# Shaping a minibinder against a MarR-type protein

The target is an HTH marR-type domain-containing protein from Hyphomicrobiales.

Target sequence: MAEARKPGFSDCNNATLRRAARSLGRFYDDALAPSGLKGTQFGLLFQIHIGDEPAMGTIAEALIMDLSALGHTLKPLIRDGYVETFADKDDRRVKRVRLTPRGQAKLDEALEFWSIAQQQFEKKVGAEQAAKLRAALDAVADLDLEMPTAALSP

Starting binder sequence: MSREEIIREVAEALEEARKKGLAVLKIRNGTEAYYARLDDGSVVFITYNPKKKKVKVSSRRYDPELLEEIKKRALEILESR

Modelled complex:
């Protein structure tokens, strides 16, 4: 059975974050499973919804994805009829994305399952601790992380 | 639930979230997200972009006319801060 984790100086900040993201991601994937969506697909439909027919670059930036990864994630959603792309009215080189009516219906369904995951997670962790977790993660995301060139010099 | 009850419950949920200073989600562009779980078990999901003064409403269960009423009421509440 699980033993209490010991604090240690060898804990990697990156590995700790990624382990938590995998665990939480699985929890949300399990909750969303009846909708047929993975958490990443849900997040993409949601971003399209709030972005009001956003440009591809805007979505990629919001999700911290490169454009190639975004394209791969969009491909099955377009194939399944949830999402469509179209050229920007003023600059035809800019691709925009919108939800179809079928995509909107899928998002509405998934939001109900997502709300259950939100409630269950906060029940397990406590609302206060969930808020502290989000604040800590936001603080990391907001850092201007650049590796100083001097630190890498031999 | 009647149309009036639905709109009232959504409004109460938004007022309570606002009073506590708790958006359910904060999104990078400043968009705020809220949800209300209503007495009939349904969920109404609301996003608000204060820069564009735009609200979007999502619900599996309600017709477009009611969703538009909810959107207008939500905008009134969210803009009145």
């Amino acid at each position: 059975m699980a033993e209490a984790r010991k604090p240690g100086f060898s804990d990697c900040n990156n590995a700790t974050l990624r382990r938590a993201a995998r665990s939480l991601g699985r929890f949300y994937d399990d909750a969303l499973a009846p909708s047929g969506l993975k958490g990443t697909q849900f997040g993409l439909l949601f971003q399209i919804h709030i972005g009001d027919e956003p440009a591809m670059g805007t979505i990629a930036e919001a999700l911290i994805m490169d454009l190639s990864a975004l394209g791969h994630t969009l491909k099955p959603l377009i194939r399944d009829g949830y999402v469509e792309t179209f050229a920007d009215k003023d600059d035809r080189r800019v691709k925009r994305v919108r939800l179809t009516p079928r995509g909107q219906a899928k998002l509405d369904e998934a939001l109900e399952f997502w709300s259950i995951a939100q409630q269950q997670f906060e029940k397990k962790v406590g609302a206060e601790q969930a808020a502290k977790l989000r604040a800590a993660l936001d603080a990391v995301a907001d850092l201007d992380l650049e590796m100083p060139t001097a630190a890498l010099s031999p | 639930m009647s149309r009036e009850e639905i709109i009232r419950e959504v409004a109460e949920a938004l007022e309570e979230a606002r009073k506590k200073g708790l958006a359910v989600l904060k999104i990078r562009n400043g968009t705020e997200a809220y949800y209300a779980r209503l007495d009939d078990g349904s969920v109404v999901f609301i996003t608000y972009n204060p820069k564009k003064k735009k609200v979007k409403v999502s619900s599996r269960r309600y017709d477009p006319e009611l969703l538009e009423e909810i959107k207008k009421r939500a905008l009134e509440i969210l803009e009145s801060r």

Every complex described here is a computed model, and every binding outcome is a prediction drawn from such models rather than a measurement.

## The binder's sheet and the target's acidic patch

What does T47V do on the binder's third strand, where Thr47 rests against the target's Phe46 and Ile50? The variant is predicted to bind better and becomes the best design so far. Val47 keeps only the Ile50 contact. Nearby, binder Phe45 trades target Trp114 for His49, and binder Ile27 leaves target Phe46. Valine has a methyl in place of threonine's hydroxyl, which probably suits this oily surface.

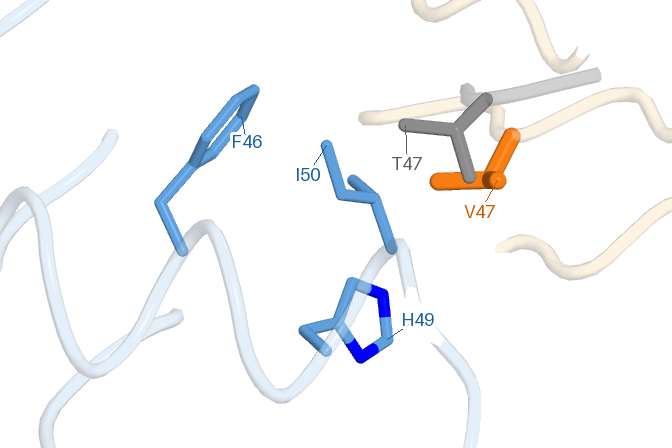
T47V is shown with the old side chain in gray, the new one in orange, and the target's Phe46, His49 and Ile50 in blue. In every panel, a dashed line is a polar contact in that particular model; the discussion ignores those that don't recur across predictions.

How does R60A fare, given that the binder's loop residue Arg60 lies against target Asp108 and forms salt bridges with Glu109 and Glu112? Predicted binding is about the same, and the mutation is set aside. Ala60 touches only Asp108. Salt bridges often gain little over leaving the charges in water, which may be why these are dispensable.

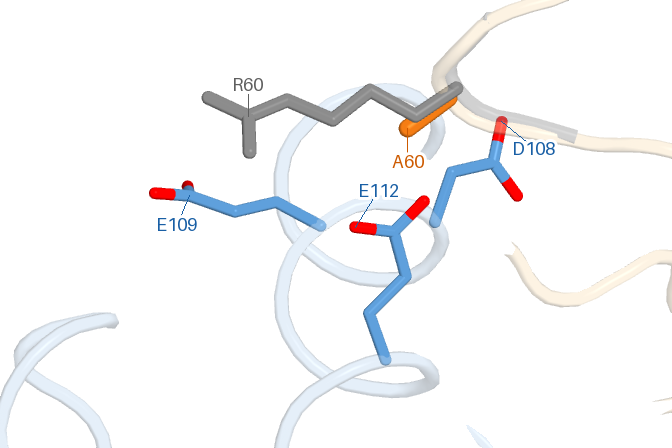
R60A is shown beside the target's Asp108, Glu109 and Glu112.

What about R60A+K71R, which removes the same bridges and also changes Lys71, a residue of the binder's second helix with no lasting target contact? This pair is predicted to bind about as well as the best design so far and is not kept. Ala60 again meets only target Asp108, while Arg71 preserves a positive charge off the interface.

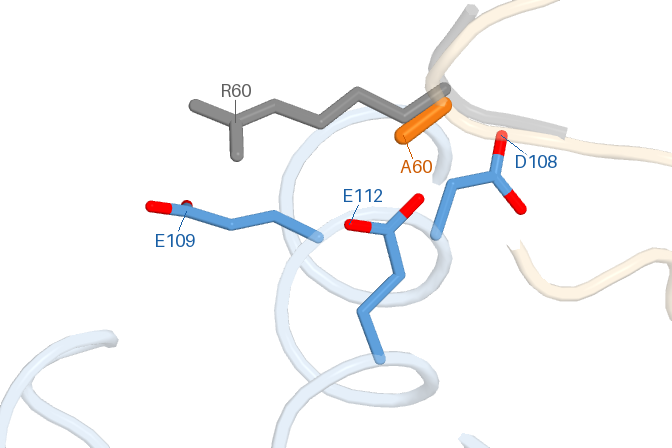
The R60A half of the pair appears with target Asp108, Glu109 and Glu112.

And V24M+R60A, which joins that loop mutation to a change at Val24, a first-strand binder residue touching target Trp114? This design is predicted to bind better, and both mutations carry forward. Met24 reaches target Phe46 as well as Trp114, Ala60 retains Asp108, and binder Lys52 gains a salt bridge to target Asp52. Since R60A alone made little difference, the likely cause is methionine's longer reach across the two aromatic rings.

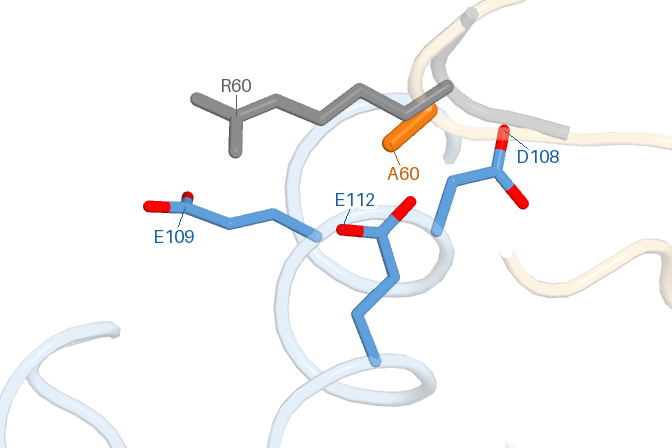
R60A, made here alongside V24M, is drawn with target Asp108, Glu109 and Glu112.

## Around the target's Phe46 and His49

On the binder's fourth strand, Lys56 lies along target His49, hydrogen bonds to its backbone and pairs with target Asp52, so what follows from K56H? The variant is predicted to bind far worse and is dropped. It cannot be placed reliably on the target, leaving its contacts unknown. A rigid, mostly uncharged ring may be unable to make a suitable hydrogen bond here.

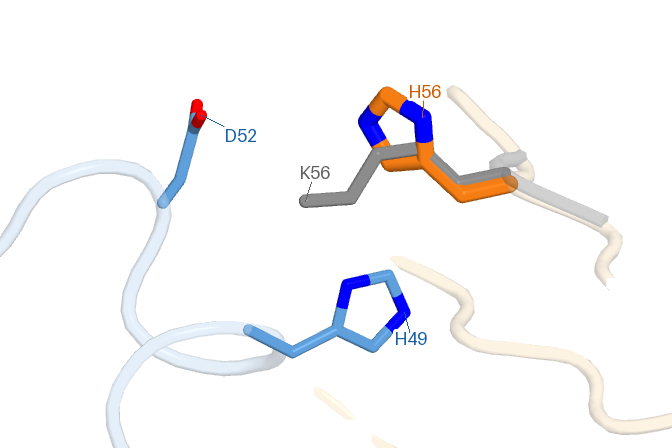
K56H is shown with the target's His49 and Asp52.

What happens with L25G+F45M, when binder Leu25 touches target Phe46 and binder Phe45 touches Phe46, His49 and Leu111? Better binding is predicted, and both mutations stay. Gly25 only grazes Phe46, while Met45 holds the old partners and adds target Leu107. A flexible side chain and less bulk nearby may let the sheet settle more comfortably, though this round cannot separate the two effects.

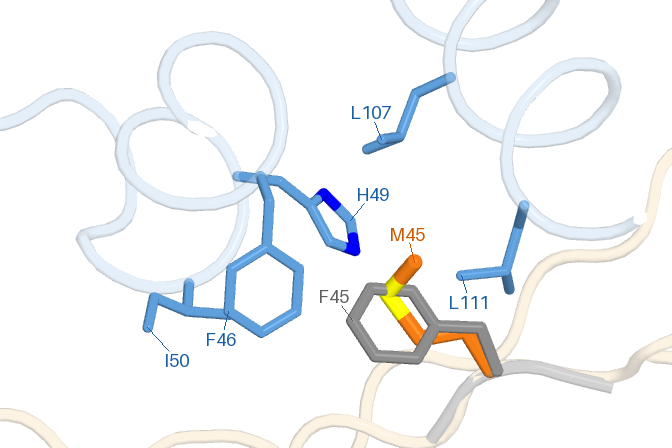
F45M appears among target Phe46, His49, Ile50, Leu107 and Leu111.

How does the design respond to S58L, at a fourth-strand serine that hydrogen bonds to target Gln104 and Asp108? It is predicted to bind far worse, so Ser58 remains. Leu58 leans on target His49 and Leu107 instead. Contacts shift elsewhere too: binder Met45 swaps His49 for Trp114, binder Ala33 leaves Phe46, and binder Arg28 loses its salt bridge to target Glu61. The new packing apparently cannot repay the loss of a small hydroxyl that satisfies two polar partners.

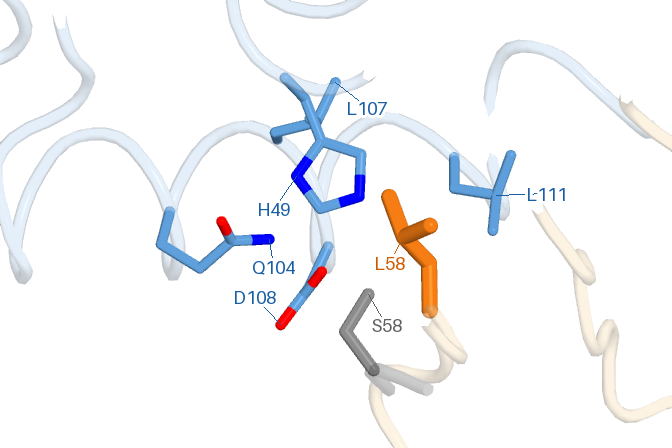
S58L is drawn with target His49, Gln104, Leu107, Asp108 and Leu111.

What comes of G25L+G41S+V43K+S59N? Binder Val43 sits against target Leu111 and Glu112, while binder Gly25, Gly41 and Ser59 merely brush Phe46, Glu112 and Asp108, respectively. The prediction is for far worse binding, and none of the mutations is kept. No dependable model of the complex emerges. Putting lysine's charge beside Leu111 could be costly, but any of the four might contribute.

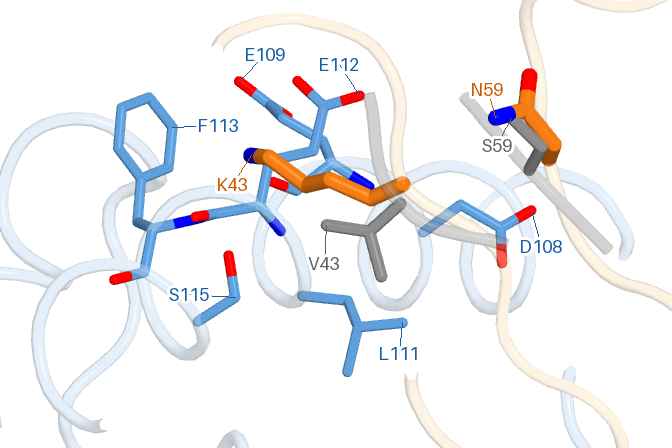
V43K and S59N are laid onto the earlier design's pose near target Asp108, Glu109, Leu111 and Glu112.

What does K56N do at the binder lysine that engages target His49 and Asp52? Predicted binding hardly changes, and Lys56 stays. Asn56 gives up the salt bridge but still hydrogen bonds to His49. Set beside K56H, this suggests that a well-placed hydrogen bond matters more here than a positive charge.

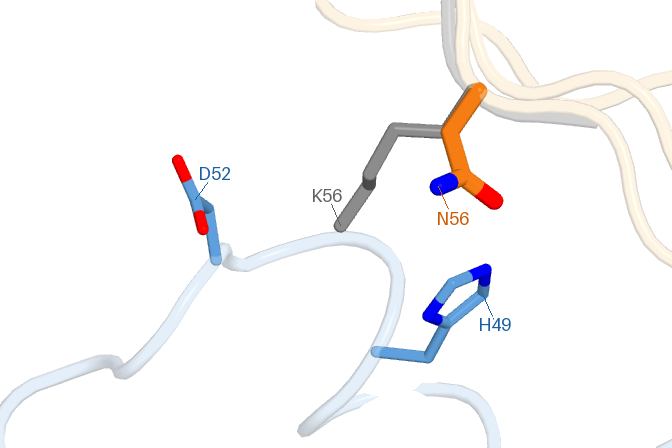
K56N appears next to target His49 and Asp52.

## Across the face of the binder's sheet

Binder Gly25 skims target Phe46, Ala33 rests on it, Val43 meets target Leu111 and Glu112, and Met45 spans target Phe46, His49, Leu107 and Leu111. How does G25Y+A33Y+V43N+M45V turn out? It is predicted to bind far worse and is discarded. Its position on the target is too uncertain to read contacts from. The tyrosines might crowd Phe46 while the other mutations thin the nonpolar cover over Leu111.

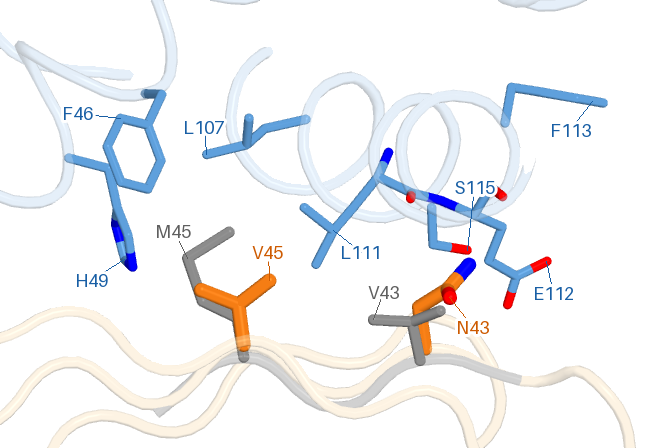
M45V and V43N are laid onto the earlier design's pose beside target Phe46, His49, Leu107, Leu111 and Glu112.

What about G25Y+R37H, changing the binder's glycine near target Phe46 and the second-strand arginine that hydrogen bonds to target Ser115? Far worse binding is predicted, so neither is adopted. Tyr25 contacts target Phe46 and Ile50 and hydrogen bonds to Gln47, while His37 keeps the Ser115 bond and touches Gln119. Binder Met45, however, loses His49 and Leu107. The tyrosine may prop the sheet away from the target, although His37 could share the blame.

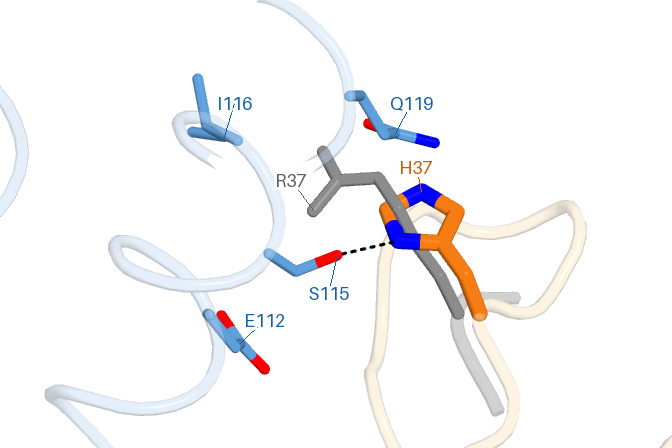
R37H is shown with target Glu112, Ser115, Ile116 and Gln119.

Where does K56E+A60Q lead, with binder Lys56 engaging target His49 and Asp52 and binder Ala60 touching target Asp108? The pair is predicted to bind worse and is left behind. Gln60 adds contact with target Glu109, but Glu56 scarcely reaches His49. The missing hydrogen bond and a negative charge near Asp52 are plausible causes, though neither mutation is tested alone.

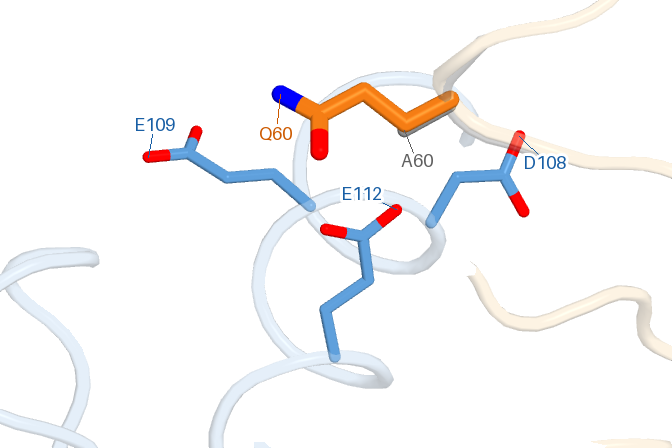
A60Q is drawn beside target Asp108, Glu109 and Glu112.

What is the effect of G41H+S58L, when binder Gly41 lightly touches target Glu112 and binder Ser58 bonds to Gln104 and Asp108? This variant is predicted to bind far worse and is rejected. His41 stays at the fringe of Glu112, and Leu58 again turns to His49 and Leu107. Binder Arg28 exchanges target Glu61 for Asp142. The resemblance to S58L alone points to the loss of serine as the main cost.

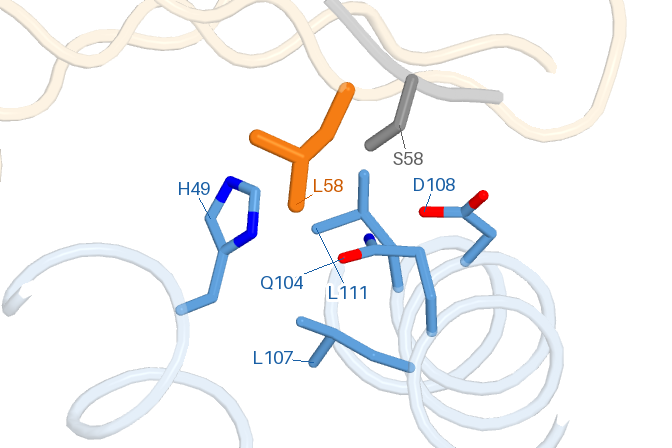
S58L, here paired with G41H, appears with target His49, Gln104, Leu107 and Asp108.

How does A13R+M45L compare? Ala13, in the binder's first helix, has no steady partner on the target, whereas Met45 touches target Phe46, His49, Leu107 and Leu111. The design is predicted to bind better and takes over as the best design so far. Arg13 stays off the interface and Leu45 keeps only Leu111, so the contacts do not explain the gain. Leucine's lower flexibility or an effect of Arg13 on the binder itself might contribute.

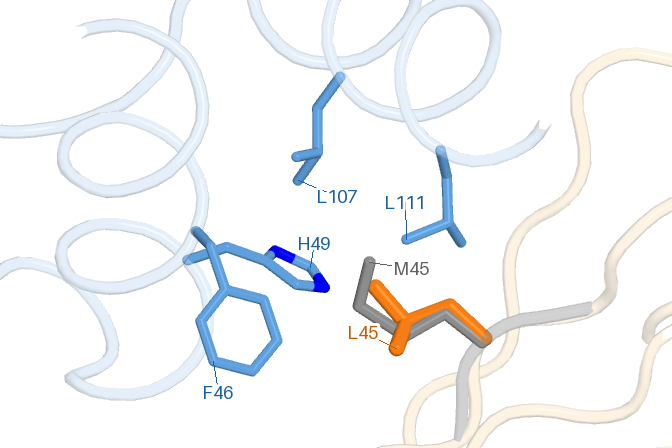
M45L is shown among target Phe46, His49, Leu107 and Leu111.

## The target's Ile50 and the polar rim

What results from A23K+I27L+R28K+S42A? In the binder, Ala23 makes no lasting target contact, Ile27 rests on target Ile50, Arg28 pairs with target Glu61, and Ser42 brushes target Glu112. Together the mutations are predicted to make the design bind better, and all are kept. Each position retains its former role, while binder Leu45 picks up target Phe46. A subtle improvement in fit is possible, but no single mutation can be credited.

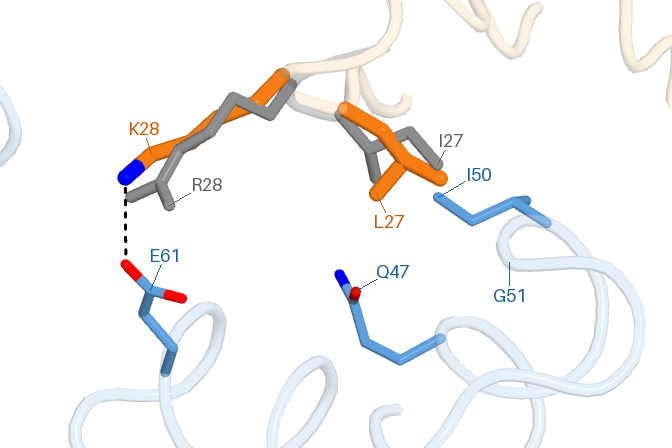
I27L and R28K are drawn with target Gln47, Ile50, Gly51 and Glu61.

What does A33I+K52H bring, where binder Ala33 sits on target Phe46 and binder Lys52 forms a salt bridge with target Asp52? Binding is predicted to be far worse, and the pair is dropped. Ile33 meets target Ile50 instead, and His52 finds no steady partner. Binder Met24 also loses contacts with target Phe42 and Leu111, and binder Ser58 loses its bond to Gln104. The branched isoleucine may shift the sheet, with the missing salt bridge perhaps adding to the cost.

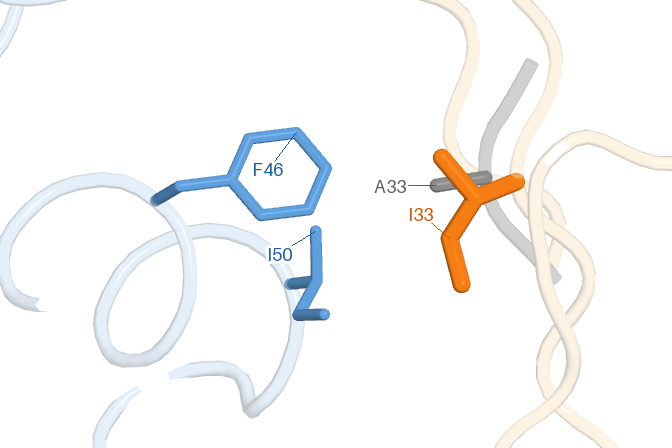
A33I appears beside target Phe46 and Ile50.

And T31V+S58N, which changes a binder threonine just touching target Ile50 and the serine bonded to target Gln104 and Asp108? It is predicted to bind worse and is not kept. Val31 remains marginal, while Asn58 hydrogen bonds to target His49 instead. Binder Met24 loses Phe42 and Leu111, and binder Ala33 loses Phe46. Although the mutations are not separated, this fits the idea that position 58 needs serine's size as well as its polarity.

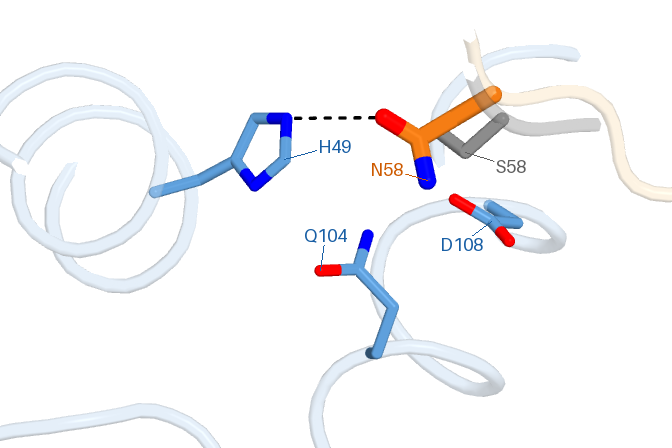
S58N is shown with target His49, Gln104 and Asp108.

## The whole interface

The best design overall carries A13R+A23K+V24M+L25G+I27L+R28K+S42A+F45L+T47V+R60A. It is predicted to bind far better than the starting design, and its interface is modeled with confidence.

Final binder sequence: MSREEIIREVAERLEEARKKGLKMGKLKNGTEAYYARLDDGAVVLIVYNPKKKKVKVSSARYDPELLEEIKKRALEILESR

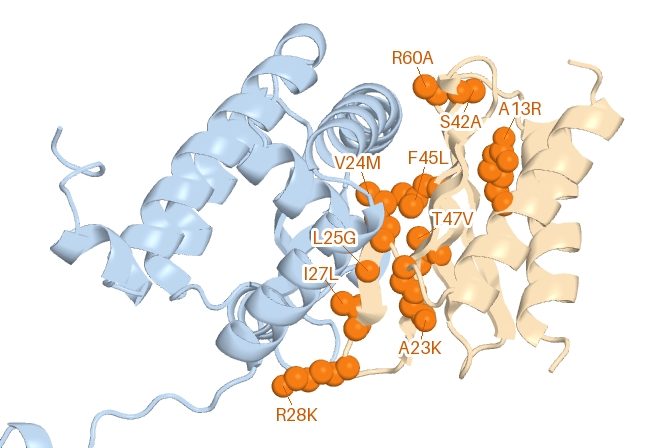
The final complex is shown with the target in pale blue, the binder in pale orange, and side chains that differ from the start as orange spheres.

The predictions favor a sheet that presents medium-sized nonpolar side chains to the target's helices. Binder Met24 reaches across target Phe42, Phe46, Leu111 and Trp114, with binder Tyr35 also on Trp114. Binder Leu45 covers target Phe46, His49 and Leu111, binder Val43 adds to the cover over Leu111, and binder Leu27 and Val47 meet target Ile50. Small residues seem preferable at binder positions 25 and 33, although that evidence comes only from combined mutations.

Around this core, the predictions favor well-placed hydrogen bonds: serine at binder position 58 for target Gln104 and Asp108, and lysine or asparagine at position 56 for target His49. Binder Arg37 bonds to target Ser115, and binder Lys28, Lys52 and Arg61 pair with target Glu61, Asp52 and Glu112, respectively. Not every salt bridge appears necessary, since those from positions 56 and 60 can go with little predicted change.

The clearest things to avoid in the binder are leucine at 58 and histidine at 56. With less certainty, the predictions also disfavor asparagine at 58, a negative charge at 56, polar or charged side chains at 43, and added bulk at 25 or 33 over the target's Phe46.